The target is the biofilm growth-associated repressor from Alphaproteobacteria.

Target sequence: MTDTAALPIAALQERADSVAARLSLLANAKRLLILCELAKGERSVGALQAAVDLSQSALSQHLARLREADMVATRRVAQTIYYRLGDPETEALMTALYDIFCKEP

Starting binder: SSRAIKILFYPTKLFRAIADGASEDEIIDFYNDIIDTLKNDDDFDEDDVEDFKKLFRFLLKLL

Backbone model:
């Protein structure tokens, strides 16, 4: 670990709970893949299904969990619903995870 | 896929400990214990240990 004597633990406590909760949701292979796809940009449900090889029902369940945690958000264009990363913390997390896990299949 | 899940497991526990009020010394000890655990687990190699270190460093910058 780098110089941990400078760690601002008190300041970290408030945000650490949010980070831990989001990491816990990412600790699922299919949800990680979904978020990796959304880190590339907004995706329709059909595009996500094709990219992560899930049944419609399984994908819907994972997306619901991510929506409940504000990790993804939706936008409707006519009859199509698009998903995107839902907040800045999730975007930042996926930037770090993308460079480590998503970029090298 | 289980590799990514296992690597995400340890930062999750570490940040949970921070959220629960662990001291800096406790967090340092936990981090070192995680490193030792990863090095002794046949499911992980040196690249996995380095990936955990990189991930934790990036996560600290987010906070």

All structures and outcomes here are computed rather than measured, so real binding may differ.

Problem: What does the substitution D51->G do in the binder's third helix?

Solution: Predicted binding stays about level, and the starting design remains the baseline. Aspartate rests against target I100, which glycine hardly reaches, and binder T12 loses target L23. Neither contact appears essential.

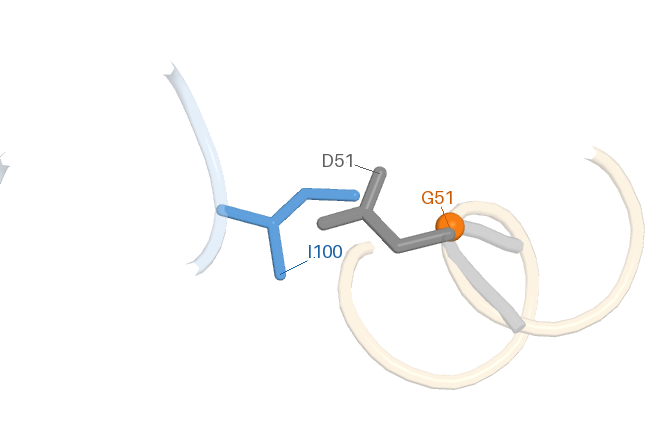
D51->G beside target I100, with the old binder overlaid on the new pose, the old side chain gray, the new residue orange and the target blue. Each close-up shows one of several predicted models, with close polar atoms joined by dashes; the description keeps to bonds found in a majority of the models.

Problem: How does an aromatic ring fare in the binder's first helix, with L8->F?

Solution: No real change in binding is predicted, so leucine stays. It meets target L26 and L97, while phenylalanine also reaches L23, A27, L32 and F101. The ring seems to fit this hydrophobic patch, but touching more of it brings no clear gain.

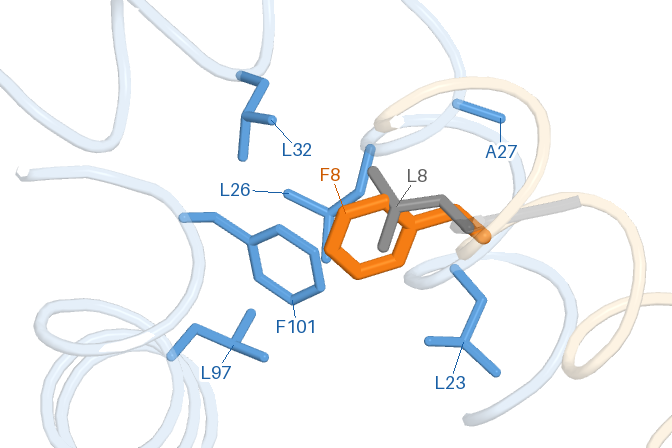
L8->F among target L23, L26, A27, L32, L97 and F101.

Problem: What follows from P11->W in the same helix?

Solution: The candidate is predicted to bind much like the baseline and is set aside. Both side chains only graze target L23, which gains binder F15 as a partner but loses binder L59.

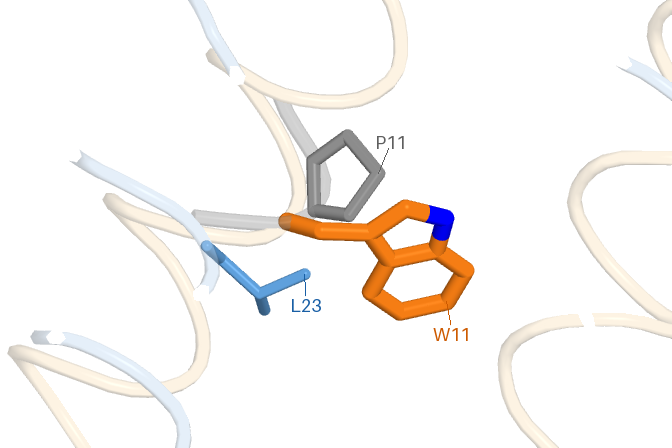
P11->W near target L23.

Problem: What happens with L8->Y?

Solution: Tyrosine is predicted to diminish binding. Leucine sits against target L26 and L97, whereas this candidate cannot be placed reliably. Since phenylalanine is tolerated, the likely cost is burying a hydroxyl among nonpolar side chains.

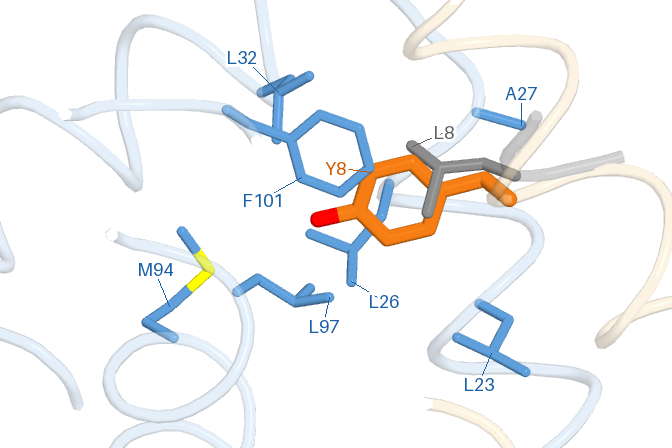
L8->Y with target L23, L26, A27, L32, M94, L97 and F101.

Problem: Does shortening a first-helix side chain through I5->V matter?

Solution: It is predicted to boost binding, and V5 enters the baseline. Isoleucine lies along target A27, N28 and A29, while valine keeps only A27. A smaller group may sit more easily by the target's loop here, though the contacts alone do not explain the gain.

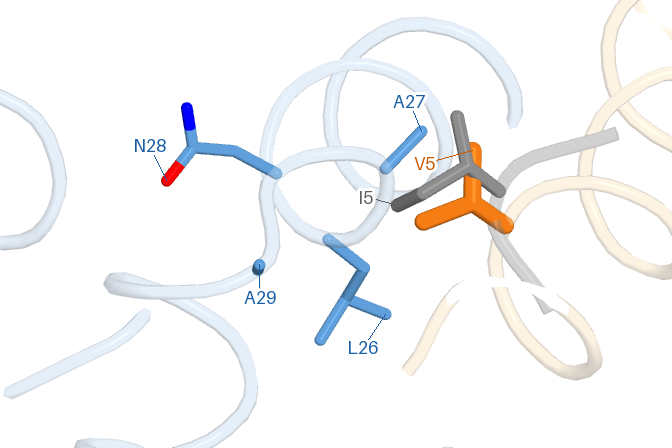
I5->V beside target L26, A27, N28 and A29.

Problem: What comes of removing a charge from the binder's second helix with E24->V?

Solution: Diminished binding is predicted. In the current baseline E24 has no lasting target partner, and valine finds none. The cause may lie within the binder, as valine is less suited to solvent.

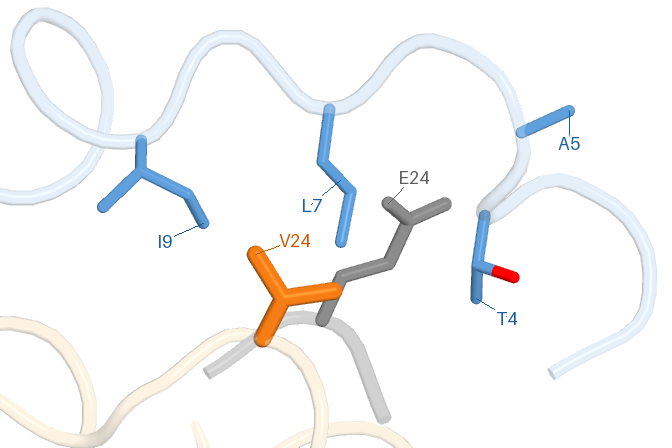
E24->V with target T4, A5, L7 and I9.

Problem: How does the second helix take Y31->F, which removes a hydroxyl?

Solution: The substitution is predicted to diminish binding. Neither ring holds steadily to the target, but binder L62 loses target L93, suggesting an indirect effect.

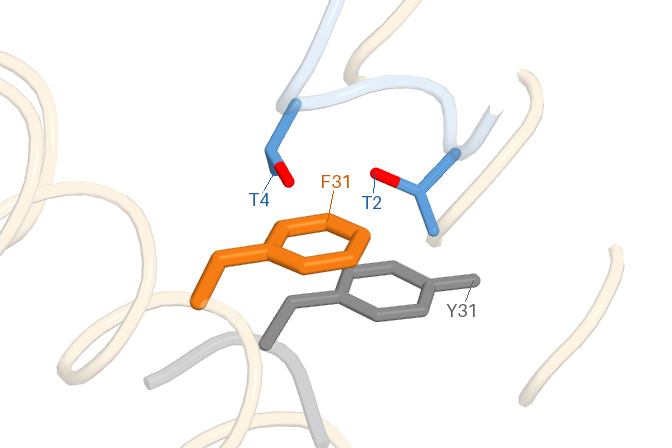
Y31->F near target T2 and T4.

Problem: What does S1->N do at the binder's amino terminus?

Solution: Asparagine here is predicted to diminish binding. Like serine, it merely brushes target A29, so the contacts offer no explanation.

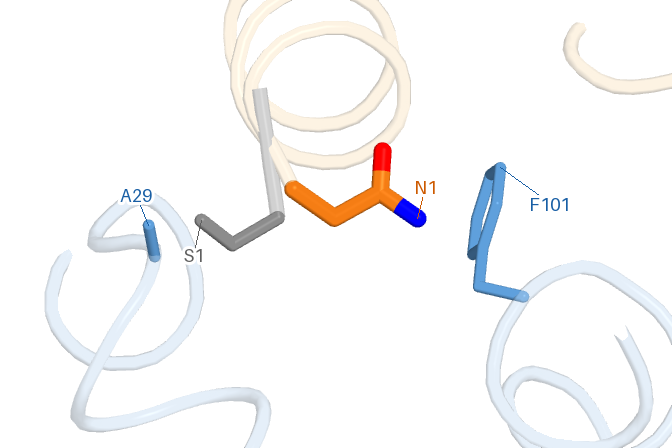
S1->N with target A29 and F101.

Problem: What is the effect of L8->S?

Solution: It is predicted to diminish binding sharply. Leucine's packing against target L26 and L97 gives way to an uncertain arrangement. Serine is probably too small and polar to cover this hydrophobic patch.

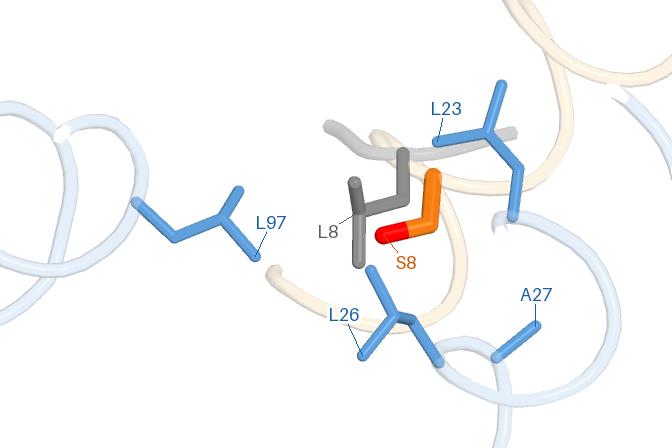
L8->S among target L23, L26, A27 and L97.

Problem: How do R3->W, D51->F, L59->W and L63->E fare together?

Solution: The combination is predicted to diminish binding greatly, and no dependable pose emerges. In the baseline, binder R3 skims target I100, binder D51 rests on it, and binder L59 meets target L23 and L93. Binder L63 lies against target L12 and R15, with a backbone hydrogen bond to the latter. Crowding or altered charge could be responsible, but no substitution can be singled out.

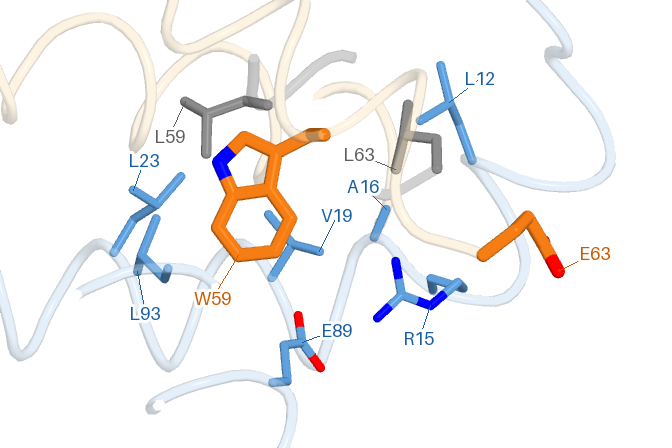
L59->W and L63->E with target L12, R15, V19, L23 and L93.

Problem: Does S2->N, at the start of the first helix, make a difference?

Solution: Binding is predicted to be essentially unchanged, and serine is retained. Neither residue has a regular target partner, although binder L62 slips off target L93.

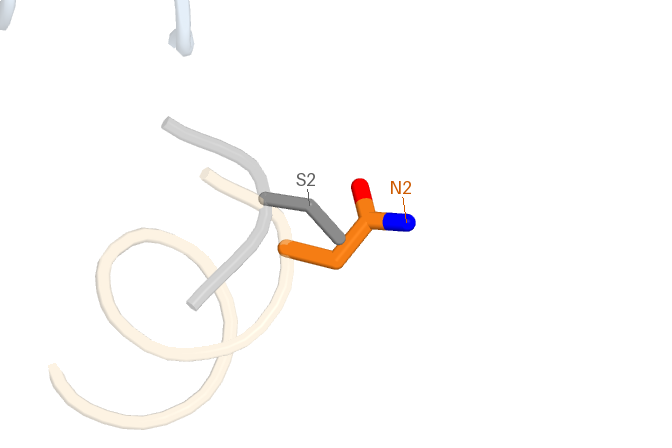
S2->N, with no target residue close enough to draw.

Problem: What results from combining I7->V, L8->A, F15->A and L62->M?

Solution: Together they are predicted to diminish binding severely, leaving the binder's placement uncertain. Beforehand, binder I7 has no stable contact, L8 meets target L26 and L97, F15 covers target A16, V19 and A20, and L62 touches target L93. Lost hydrophobic bulk is a plausible cause, though the effects cannot be separated.

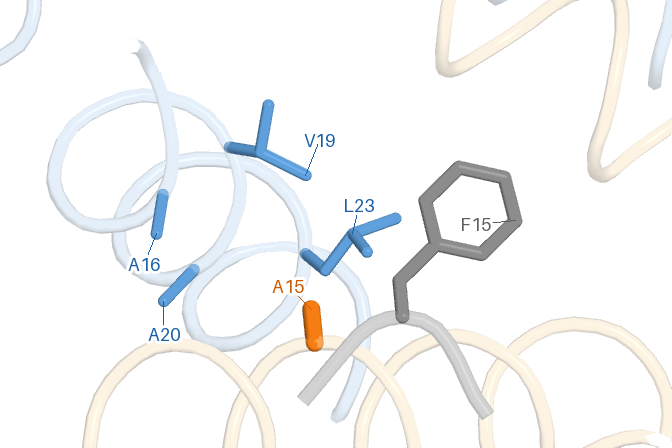
F15->A facing target A16, V19, A20 and L23.

Problem: What about F30->L in the second helix?

Solution: Leucine is predicted to boost binding and joins V5 in the baseline. Neither side chain engages the target consistently, but binder I27 now reaches target M1. Repacking within the binder may be the reason.

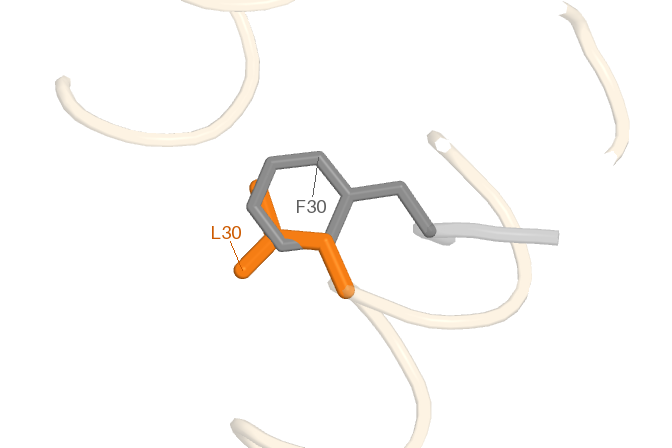
F30->L, with no target residue near enough to show.

Problem: How do two positive residues compare in the first helix, in R16->K?

Solution: The swap is predicted to diminish binding. Arginine forms a salt bridge with target D17 and leans on A20, whereas lysine loses the bridge and scarcely touches A20. Arginine's reach and broad tip probably matter beyond charge alone.

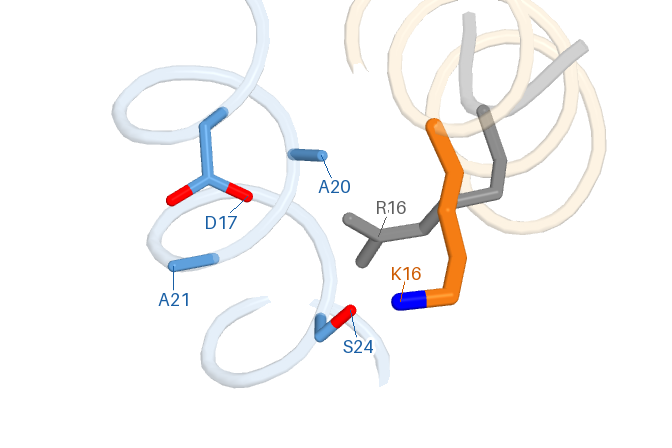
R16->K with target D17, A20, A21 and S24.

Problem: What does a larger ring do in the third helix, with F58->W?

Solution: Predicted binding holds steady, so the baseline keeps phenylalanine. Either ring lies on target A96. Binder L55 gains that alanine too, while binder I27 loses target M1.

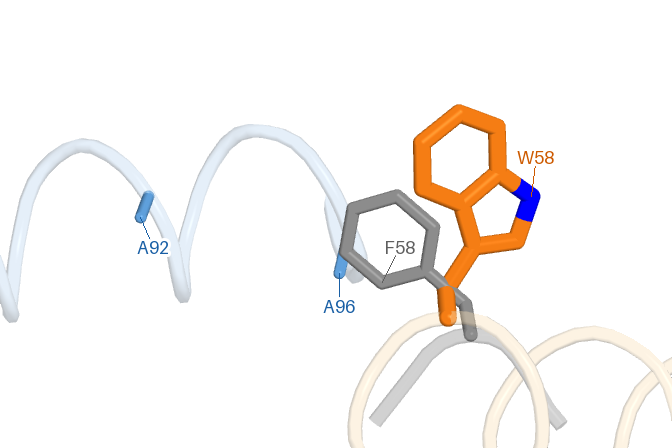
F58->W beside target A92 and A96.

Problem: How does the binder respond to E24->D?

Solution: The effect on predicted binding is negligible, and glutamate stays. Neither acid has a persistent target contact. Set beside valine, this suggests the position prefers a charged or polar residue.

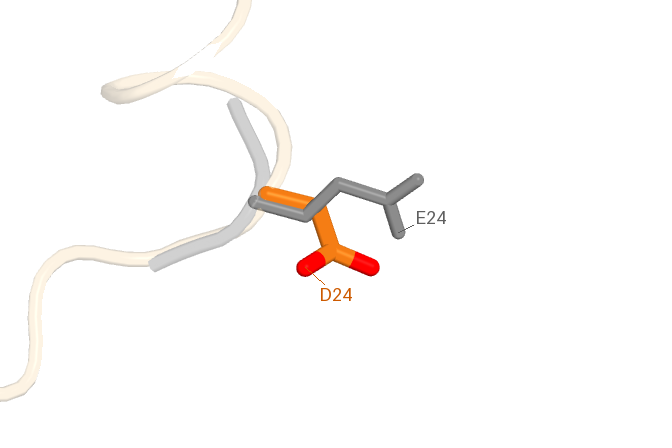
E24->D, with no target residue in drawing range.

Problem: What does F15->V bring to the first helix?

Solution: Valine is predicted to diminish binding. It keeps the ring's partners, target A16, V19 and A20, and even adds L23, so these contacts do not explain the drop. A broad ring may cover the small side chains here more fully.

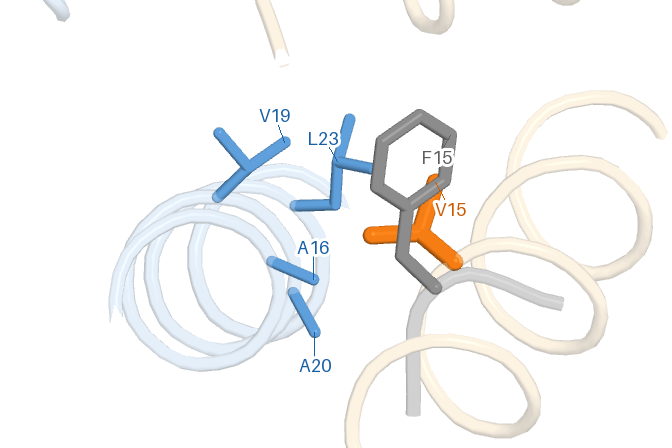
F15->V facing target A16, V19, A20 and L23.

Problem: What happens when I27->A trims a second-helix side chain?

Solution: Trimming it is predicted to diminish binding. Isoleucine contacts target M1, while alanine only skims target L7 and I9. Elsewhere the binder gains contacts with target Q13 and I9, but its L8 loses target L97 and its L63 loses target A16. The binder may shift at the expense of hydrophobic packing.

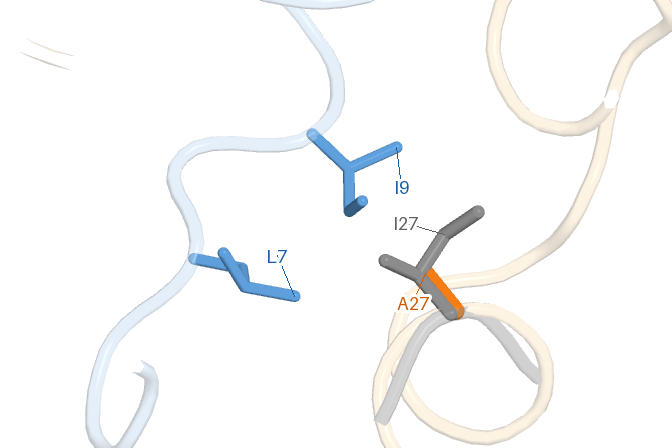
I27->A near target L7 and I9, with the old binder overlaid on the new pose.

Problem: What is the joint effect of A4->I, F9->K, P11->L and L59->I?

Solution: The set is predicted to boost binding greatly and enters the baseline. Binder I4 keeps alanine's contact with target F101 and adds L32. Binder K9 brushes target A27 where phenylalanine has no lasting partner, L11 grazes target L23 as proline does, and position 59 moves from target L23 to L93. Binder T12 gains a hydrogen bond to the backbone of target S24, and binder L55 reaches target A96 and I100. Fuller packing and a proline-free helix may both help, but no single substitution can take the credit.

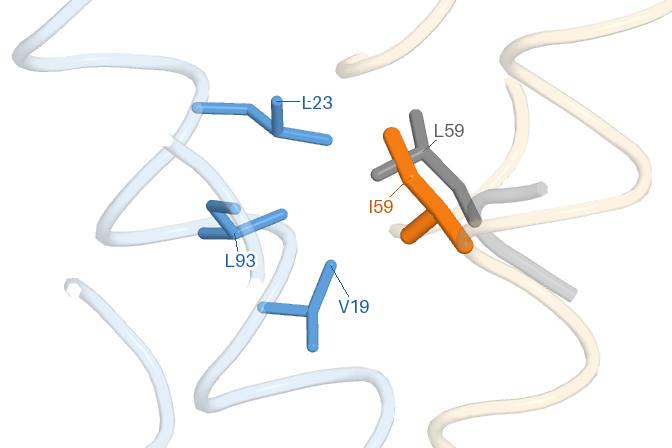
L59->I with target V19, L23 and L93.

The best design overall carries A4->I, I5->V, F9->K, P11->L, F30->L and L59->I. Its interface is confidently modelled, and it is predicted to bind far better than the start.

Final binder: SSRIVKILKYLTKLFRAIADGASEDEIIDLYNDIIDTLKNDDDFDEDDVEDFKKLFRFILKLL

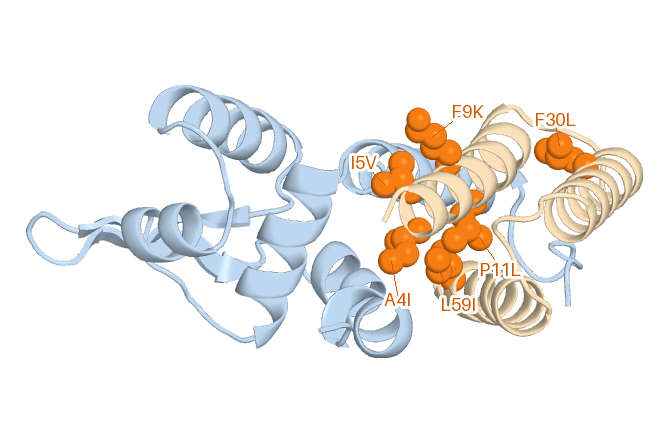
The final complex, with the target pale blue, the binder pale orange and side chains that differ from the start as orange spheres.

The predictions favor a largely hydrophobic face built from the binder's first and third helices. Position 8 calls for leucine or phenylalanine against target L26 and L97, supported by I4 on target L32 and F101 and a compact V5 by target A27. Position 15 favors phenylalanine over target V19 and A20, and binder T12 supplies a hydrogen bond to target S24. Arginine is preferred to lysine at 16, although its salt bridge is absent from the final model. Nonpolar binder residues 55, 58, 59 and 62 cover the target's helical surface from A92 to F101, while binder L63 settles by target L12 and R15.

The predictions disfavor hydroxyl-bearing residues at binder position 8, smaller side chains at 15 or 27, and valine in place of the acid at 24. They also favor binder L30, Y31 and S1, which hardly engage the target, so residues outside the contact face deserve care too.